Biochemist: The target is a bacterial DUF488 domain-containing protein.

Target sequence: MEEQIELFTIGFTQKNAQKFFETLKKSGVQRVIDTRLNNISQLAGFTKKTDLEYFLKIIGNIEYVHILDLAPTKDILDEYKKNKGDWGVYEKKFLQLLANRKIEKKVSPLLIDGACLLCSEPTPHNCHRRLVAEYLNEKWGNIKICHL

Starting nanobody, numbered sequentially along the chain: QVQLQESGGGLVQPGGSLRLSCAASGFTFSRYVMSWVRQAPGEGREWVSYIFGYDGDTYYADSVKGRFTIARDNVKNTLYLLMDSLKSDDTAVYYCARHNFLFYDNIGIDTIDVWGQGTQVTVSS

Predicted complex (target, then binder):
């Protein structure tokens, strides 16, 4: 049997820094893949790009990468607000965006194995990080998805 | 142990055909982009072709396009190169190679982390 690709997801809202980093360390994550459209705002606190990258390296020896091709566009986010938070419309448009970008031809399984997809939402239910994980699993198969 | 072992090389006349095989072991073959690279006497290594793991998409150097076919069997963990319409310029040692990269946007010789020992192909009349 071939080994499964192990892919995690995490959100940072409703977690303080201690909980966030301890969760990542305990899970054995080797790399955080930042899927946010905006990760430089001072309002992000410990998840501002430069601080997050440093903390991941120092606290857990965890690699950090930001991949804009895994982020929604501003248009998709604005449409979501206009439709009163209609997740069904968002999901369809975001999945089409991933397909149009051909993200499965831009990132390799070597990047994804042992990685954790990062976005802000506290749960994966209505979050694009879940859609990225499920899209890659549909294209490649053999991904064990673990939502932290 | 990660290993790549080529076979199927030999002497062939111009216009002839040859099939190279590469047995892979010690890693999850289907996850990796695999390639063939050749080195003619006294020359540097030249990329020939590569093939994606999960969907089998293929890419070829202009010098071999239309004459060579790369294929893989992910059940048998085997990479193939079918060479047709061989020319004397195709004479080289052919290496099976595994790429180790995180992003697909710069596949090249410098992203190869495992090489086979090579198999000699000689095209001579």
């Amino acid at each position: 049997m071939e080994e499964q690709i192990e892919l995690f997801t995490i959100g940072f809202t409703q977690k303080n820094a201690q909980k966030f980093f301890e969760t990542l360390k305990k899970s054995g994550v080797q790399r955080v893949i930042d899927t946010r459209l905006n990760n430089i705002s001072q309002l992000a606190g410990f998840t501002k790009k430069t601080d997050l990258e440093y903390f991941l390296k120092i606290i857990g020896n965890i690699e950090y990468v930001h991949i804009l091709d895994l982020a929604p566009t501003k248009d998709i986010l604005d449409e979501y607000k206009k439709n009163k938070g209609d997740w069904g419309v968002y999901e369809k448009k975001f999945l089409q965006l991933l397909a149009n970008r051909k993200i499965e031809k831009k990132v390799s399984p070597l990047l994804i194995d042992g990685a954790c997809l990062l976005c802000s939402e506290p749960t994966p239910h209505n979050c694009h990080r879940r859609l990225v994980a499920e899209y890659l699993n549909e294209k490649w198969g053999n991904i064990k998805i673990c939502h932290l | 142990q990660v290993q790549l072992q080529e076979s199927g090389g030999g002497l062939v006349q111009p216009g002839g055909s040859l099939r190279l095989s590469c047995a892979a072991s010690g890693f999850t073959f289907s996850r990796y982009v695999m390639s063939w690279v050749r080195q003619a006497p006294g020359e540097g290594r030249e990329w020939v072709s590569y093939i994606f793991g999960y969907d089998g998409d293929t890419y070829y150097a202009d010098s071999v396009k239309g004459r060579f076919t790369i294929a893989r069997d992910n059940v048998k963990n085997t990479l193939y190169l079918l060479m047709d319409s061989l020319k004397s310029d195709d004479t080289a040692v052919y290496y099976c190679a595994r790429h180790n990269f995180l992003f697909y946007d710069n596949i090249g010789i410098d992203t190869i982390d495992v090489w086979g020992q090579g198999t000699q192909v000689t095209v001579s009349s």

Structural biologist: All the structures and binding effects we discuss are inferred by computation rather than measured.

Biochemist: What happens when the nanobody takes Y54D and Y104D?

Structural biologist: Predicted binding is much weaker, so the starting design remains our reference, the best so far. Its Tyr54 in CDR2 hydrogen-bonds to the target's Glu104 backbone and rests against Lys105 and Trp140, while its Tyr104 in CDR3 lies along target residues Lys105 to Ser108. The mutant has no reliable pose. Trading both rings for small, charged groups plausibly costs that packing.

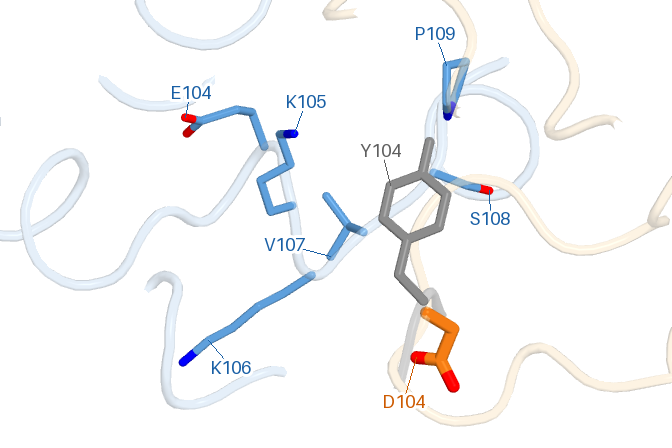
Y104D is overlaid on the reference pose near target Glu104 to Pro109, with the old side chain gray, the new one orange and target residues blue. Dashes in these pictures mark polar contacts in a single prediction; the text goes by what most predictions agree on, which may be fewer bonds.

Biochemist: How about T28G, Y54F and T58A?

Structural biologist: Predicted affinity rises, and this design becomes the reference. Phe54 gives up the hydrogen bond but sits against target Glu104, Lys105 and Trp140, suggesting that the hydroxyl is dispensable. In CDR1, Thr28 grazes target Glu2 and Glu3, and Gly28 only Glu2. Position 58 in CDR2 makes no lasting contact either way. No single mutation can take the credit.

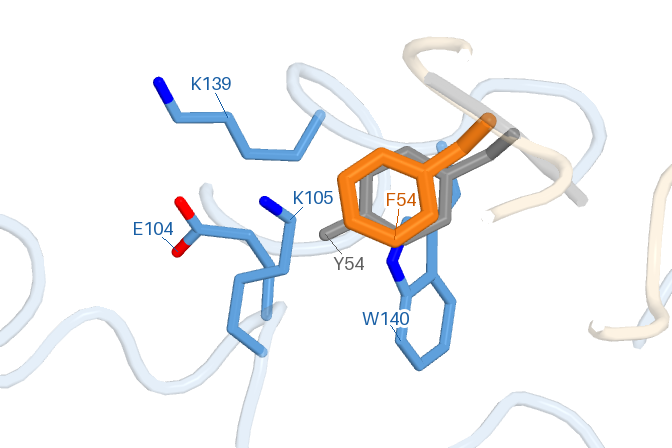
Y54F is shown with target Glu104, Lys105, Lys139 and Trp140.

Biochemist: What does D55E do?

Structural biologist: It brings a large predicted loss. Asp55 in CDR2 forms a salt bridge with target Lys105, whereas the glutamate design cannot be placed with confidence. Since the charge is unchanged, the extra methylene may spoil the geometry of the bridge or the loop.

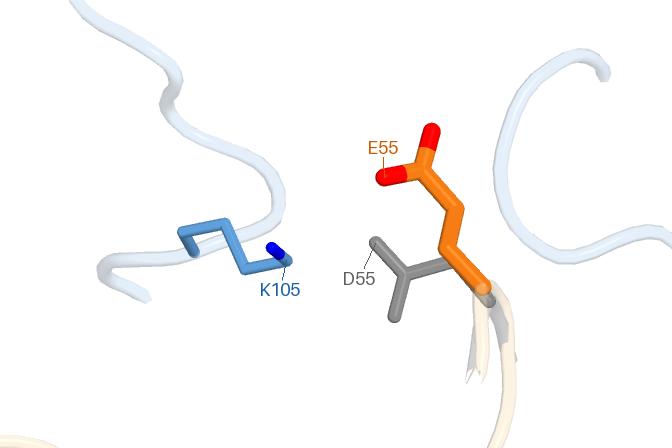
D55E is overlaid on the reference pose beside target Lys105.

Biochemist: And R31L, F54Y and F101Y together?

Structural biologist: Predicted affinity is far lower, with no dependable pose. Arg31 in CDR1 normally pairs with target Asp113, touches Pro109 and hydrogen-bonds to the Glu3 and Gln4 backbone. Leucine cannot supply those polar links. The other mutations add hydroxyls to Phe54 and to CDR3's Phe101, whose backbone bonds to target Ser108, so the cause may be shared.

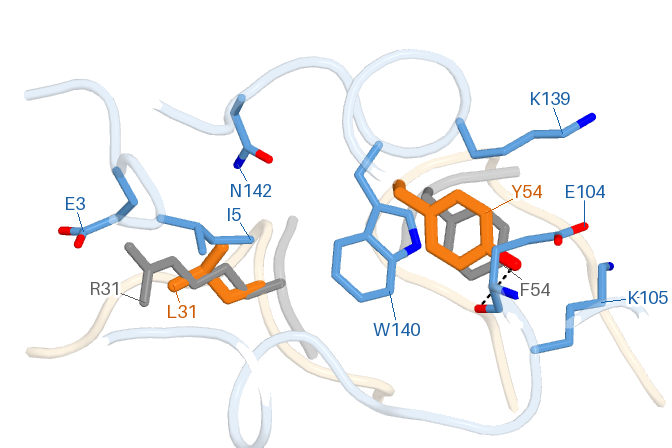
R31L and F54Y are shown with target residues including Glu3, Glu104, Lys105 and Trp140.

Biochemist: What if F101Y comes with D55W?

Structural biologist: That pair is predicted to weaken binding greatly, and the new contacts are uncertain. Bulky, neutral tryptophan cannot replace Asp55's salt bridge to target Lys105. Tyr101 could in principle keep the backbone bond to target Ser108, but its effect is not isolated.

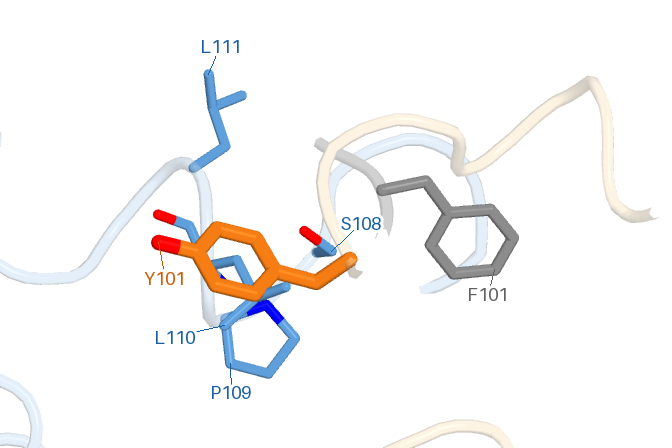
F101Y is overlaid on the reference pose near target Ser108 to Leu111.

Biochemist: How do R31E and F54R fare?

Structural biologist: Predicted affinity falls steeply, and no convincing pose emerges. Glu31 would put a negative charge where arginine pairs with target Asp113. Arg54 would put a positive charge where phenylalanine lies against target Lys105. Either could be repelled.

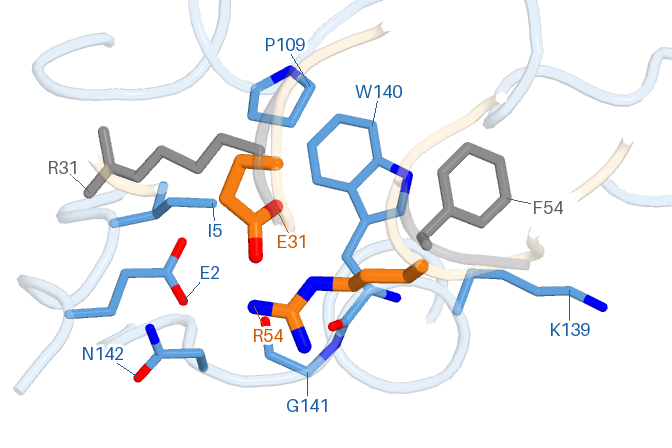
R31E and F54R are overlaid on the reference pose near target Glu2, Ile5, Pro109 and Trp140.

Biochemist: What about N100F and F103L in CDR3?

Structural biologist: They give a predicted gain, and both enter the reference. Asn100 only brushes target Leu110, while Phe100 packs against it. Leu103 keeps phenylalanine's contacts with target Val107 and Leu111 but loses Ile67. Elsewhere, binder Arg31 gains target Leu110, and binder Phe54 trades target Glu104 and Lys105 for Pro109. Better hydrophobic coverage of Leu110 is a plausible explanation, although either mutation could contribute.

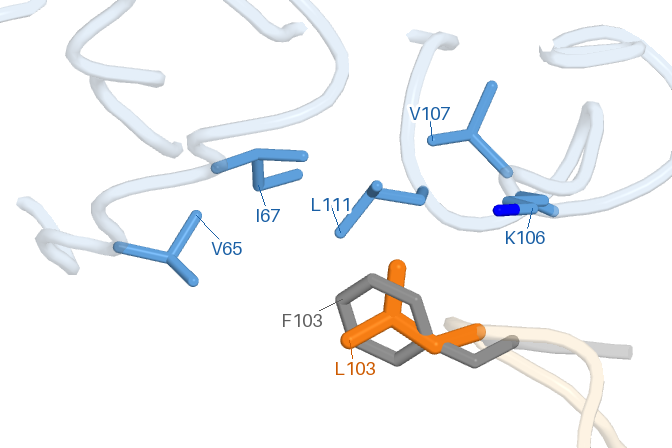
F103L is shown with target Val65, Ile67, Lys106, Val107 and Leu111.

Biochemist: What follows from G28R, D57Q and Y104W?

Structural biologist: Much weaker binding is predicted, without a trustworthy pose. Gln57 removes a CDR2 charge that pairs with target Lys105. Trp104 may be too bulky where tyrosine fits along the target loop and makes a backbone hydrogen bond with Lys106. Arg28 also adds bulk where glycine just reaches target Glu2.

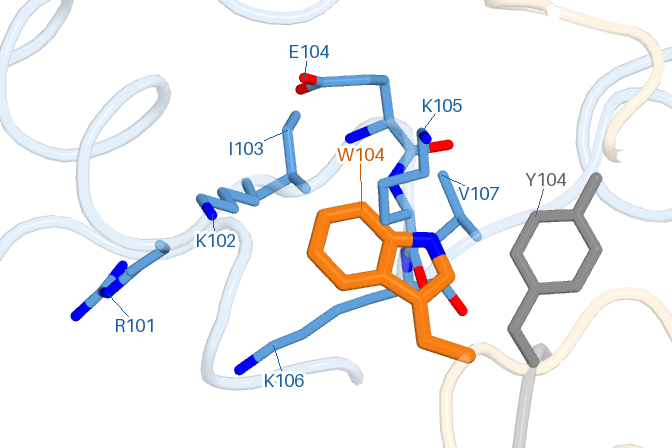
Y104W is overlaid on the reference pose near target Arg101 to Val107.

Biochemist: And R31L with F54Y, leaving position 101 alone?

Structural biologist: The predicted loss is again large, and the placement unresolved. Arg31's links to target Glu3 and Asp113 are unavailable to leucine, while Tyr54 adds a hydroxyl to a ring now beside target Ile5, Pro109 and Trp140. Because the starting design accommodates Tyr54, I suspect R31L more, though it is not isolated.

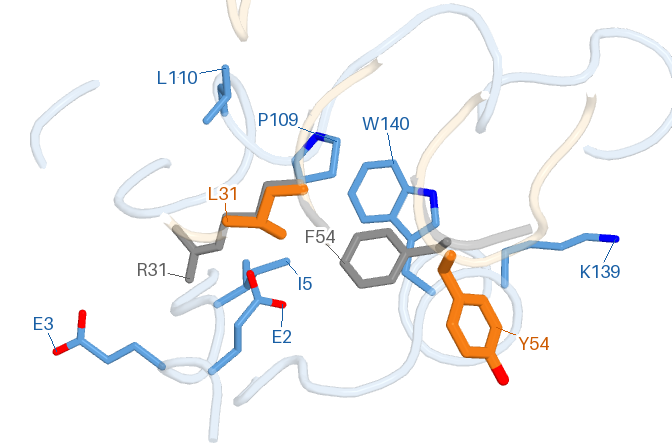
R31L and F54Y are overlaid on the reference pose near target Glu3, Ile5, Pro109 and Trp140.

Biochemist: What does F101L do alone?

Structural biologist: Predicted binding is stronger, making this the reference. Leu101 keeps the same backbone hydrogen bond to target Ser108. Binder Phe54 returns from target Pro109 to Glu104 and Lys105, and binder Arg31 loses its contact with target Leu110. A ring seems unnecessary at 101, but the contacts do not clearly explain the improvement.

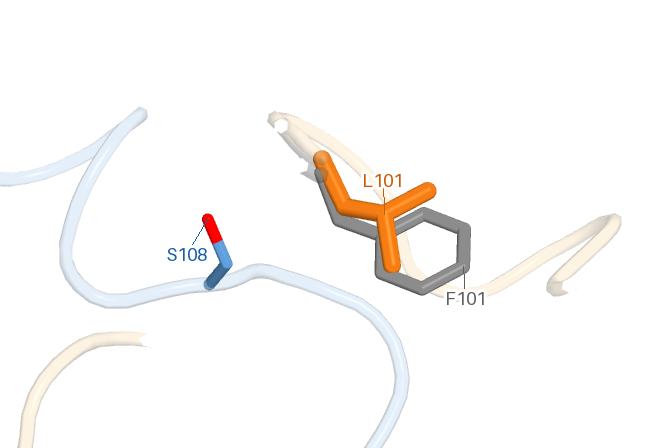
F101L is shown beside target Ser108.

Biochemist: How does a design with F52K, F54V and L103N compare?

Structural biologist: Its predicted affinity is much lower, and its position on the target is unclear. Lys52 would bring like charges together where CDR2's Phe52 meets target Lys105. Val54 offers less surface than the ring against target Trp140, and Asn103 is polar where leucine touches target Val107. All three could hurt.

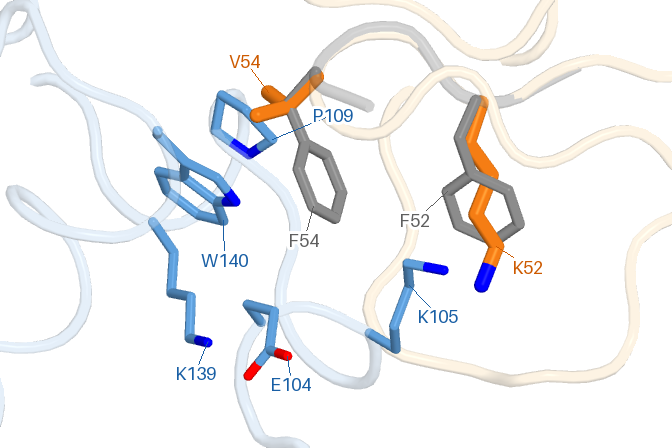
F54V and F52K are overlaid on the reference pose near target Glu104, Lys105 and Trp140.

Biochemist: And the single mutation L102N?

Structural biologist: It is predicted to weaken binding sharply. Leu102 in CDR3 hydrogen-bonds through its backbone to target Ser108 and nestles against Leu110 and Leu111. Asparagine has the same backbone groups, yet yields no reliable pose. The nonpolar side chain probably helps hold this segment in place.

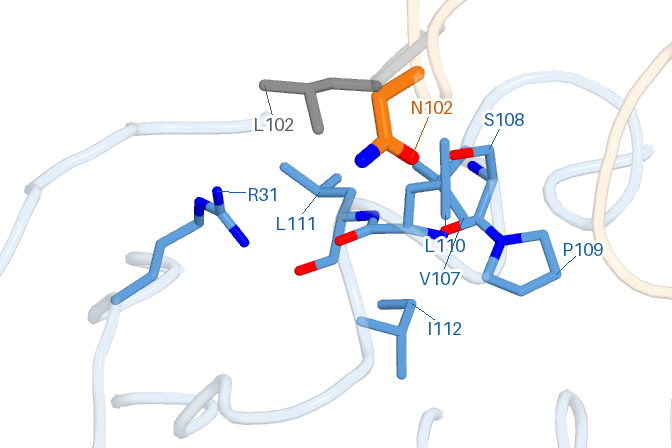
L102N is overlaid on the reference pose near the target's Arg31 and Val107 to Ile112.

Biochemist: What comes of F54L, D55S and L103F?

Structural biologist: Predicted affinity falls, though less drastically. Leu54 keeps target Trp140 and gains Pro109, but loses Glu104 and Lys105. Ser55 drops the salt bridge, and binder Phe52 also parts from target Lys105. Phe103 adds target Ile67 and Leu111 to its Val107 contact, which apparently cannot offset the losses around Lys105.

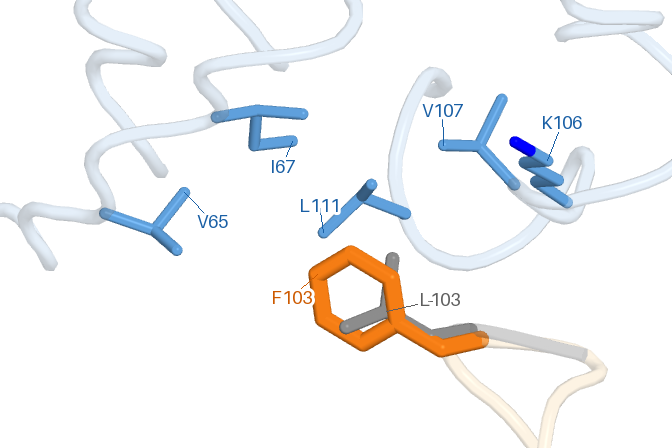
L103F is shown with target Val65, Ile67, Lys106, Val107 and Leu111.

Biochemist: What about G28T, F100R and L101Y?

Structural biologist: Predicted binding is far weaker. Thr28 meets target Glu2 more fully, and Tyr101 adds packing and hydrogen bonds at target Lys105 and Lys106, but Arg100 abandons target Leu110. Neighbouring binder residues shift too: Leu102 loses a hydrogen bond to target Ser108, Leu103 swaps target Val107 for Ile67 and Leu111, and Tyr104 leaves target Lys105. The new contacts may come at the expense of CDR3's overall fit.

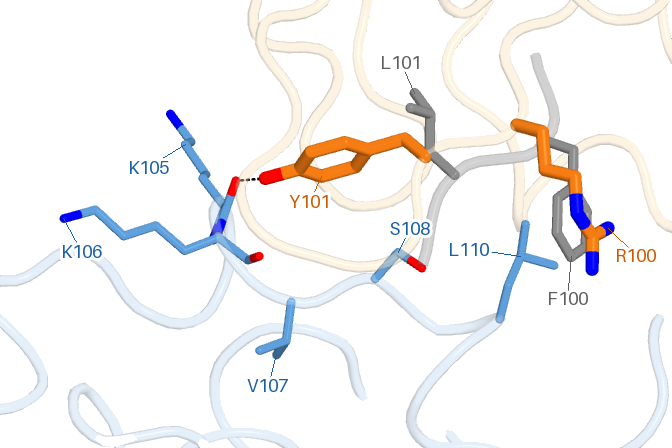
L101Y and F100R are shown with target Lys105 to Ser108 and Leu110.

Biochemist: How do R31S and F100V turn out?

Structural biologist: They produce a large predicted loss, with no settled pose. Serine is short and uncharged, so it cannot reproduce Arg31's salt bridge to target Asp113. Valine stays hydrophobic but may not reach target Leu110 as Phe100 does.

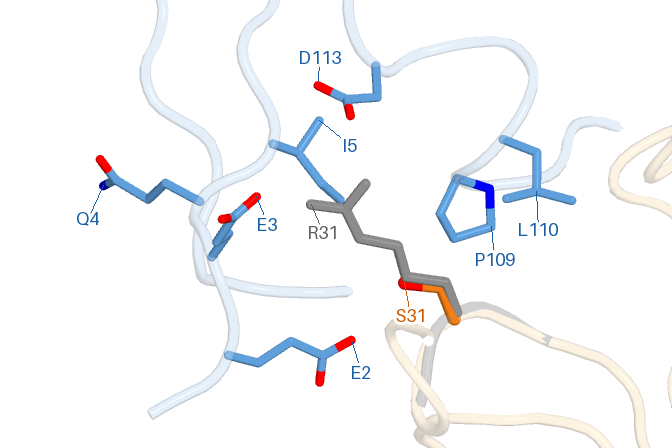
R31S is overlaid on the reference pose near target Glu3, Pro109 and Asp113.

Biochemist: And S30T, D57I and L103G?

Structural biologist: Predicted affinity drops a long way, and the new contacts cannot be assigned. Ile57 forfeits aspartate's salt bridge to target Lys105, and Gly103 removes the side chain touching target Val107. Thr30 in CDR1 retains a hydroxyl like the one serine offers target Glu2, so it looks chemically milder, but the effects cannot be separated.

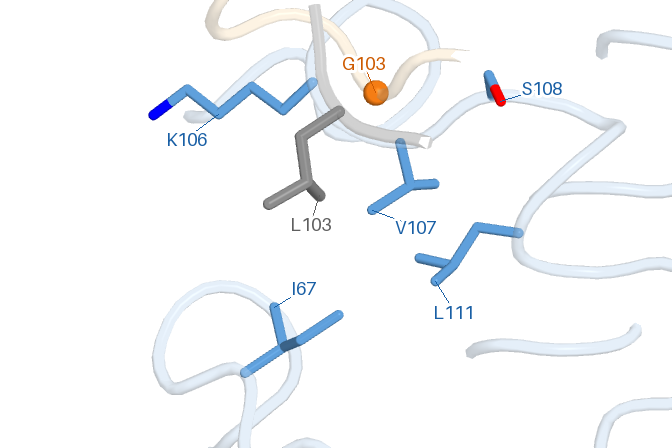
L103G is overlaid on the reference pose near target Ile67, Val107 and Leu111.

Biochemist: What is the effect of F100Y?

Structural biologist: Predicted binding is essentially unchanged, and the reference keeps Phe100. Both rings lie against target Leu110, so the hydroxyl seems to be tolerated without adding anything.

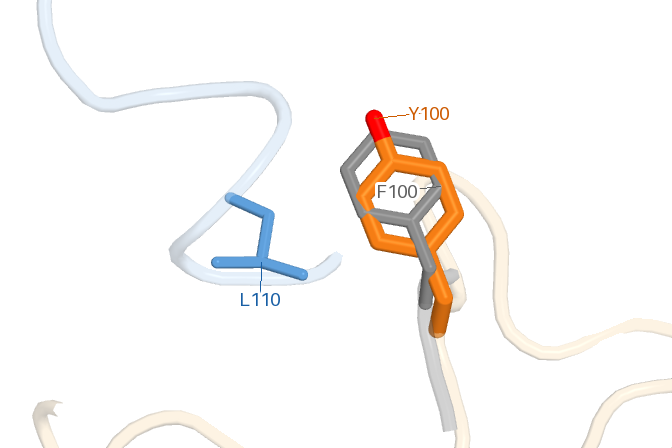
F100Y is shown beside target Leu110.

Biochemist: What happens with S30K and R31Y?

Structural biologist: Predicted affinity is far lower, and no credible pose is found. Lysine might complement target Glu2, but it is much longer than Ser30, which hydrogen-bonds there. Tyr31 could perhaps touch target Pro109 as arginine does, but lacks the charge to pair with Asp113.

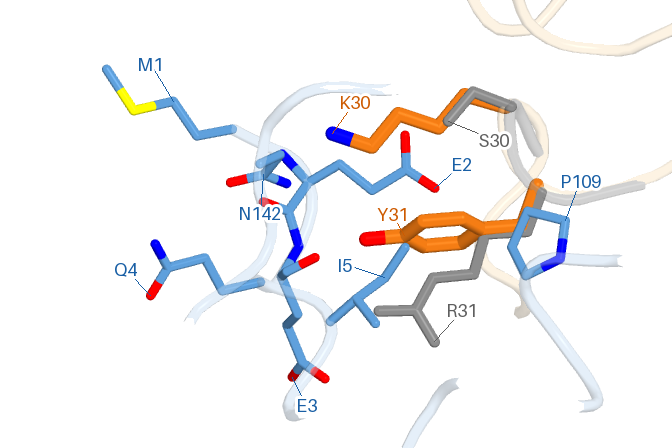
R31Y and S30K are overlaid on the reference pose near target Met1 to Ile5 and Pro109.

Biochemist: Which design is best overall?

Structural biologist: The one carrying T28G, Y54F, T58A, N100F, F101L and F103L. Its predicted binding is much stronger than the starting design's, and its interface is modelled with moderate confidence.

Final sequence: QVQLQESGGGLVQPGGSLRLSCAASGFGFSRYVMSWVRQAPGEGREWVSYIFGFDGDAYYADSVKGRFTIARDNVKNTLYLLMDSLKSDDTAVYYCARHFLLLYDNIGIDTIDVWGQGTQVTVSS

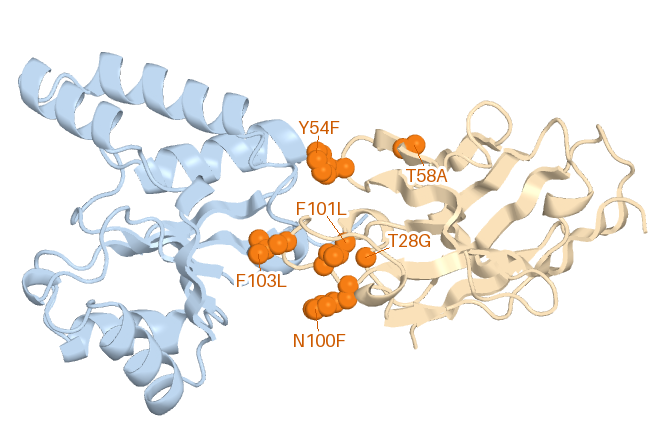
The whole final complex is shown with the target pale blue, the binder pale orange and side chains that differ from the start as orange spheres.

Biochemist: So what does this target want from a binder?

Structural biologist: The predictions favor a largely hydrophobic CDR3 lying along target Lys105 to Leu111, with backbone hydrogen bonds to Lys106 and Ser108. On the binder, that means phenylalanine or tyrosine at 100, leucines at 101 to 103, and Tyr104. Single mutations support Leu101 and Leu102 most directly.

They also favor surrounding target Lys105 with the binder's aromatic Phe52 and Phe54 and acidic Asp55 and Asp57, with Phe54 reaching target Trp140 as well. In CDR1, they favor a small hydroxyl side chain, Ser30, for target Glu2, and a positive Arg31 for target Asp113.

They argue against lengthening Asp55 to glutamate or making Leu102 polar. Designs that replace Arg31, Asp57 or Tyr104, put a charge at 52, 54 or 100, or carry Tyr101, Asn103 or Gly103 also show large predicted losses, though always in combination with other mutations, so those warnings are less certain.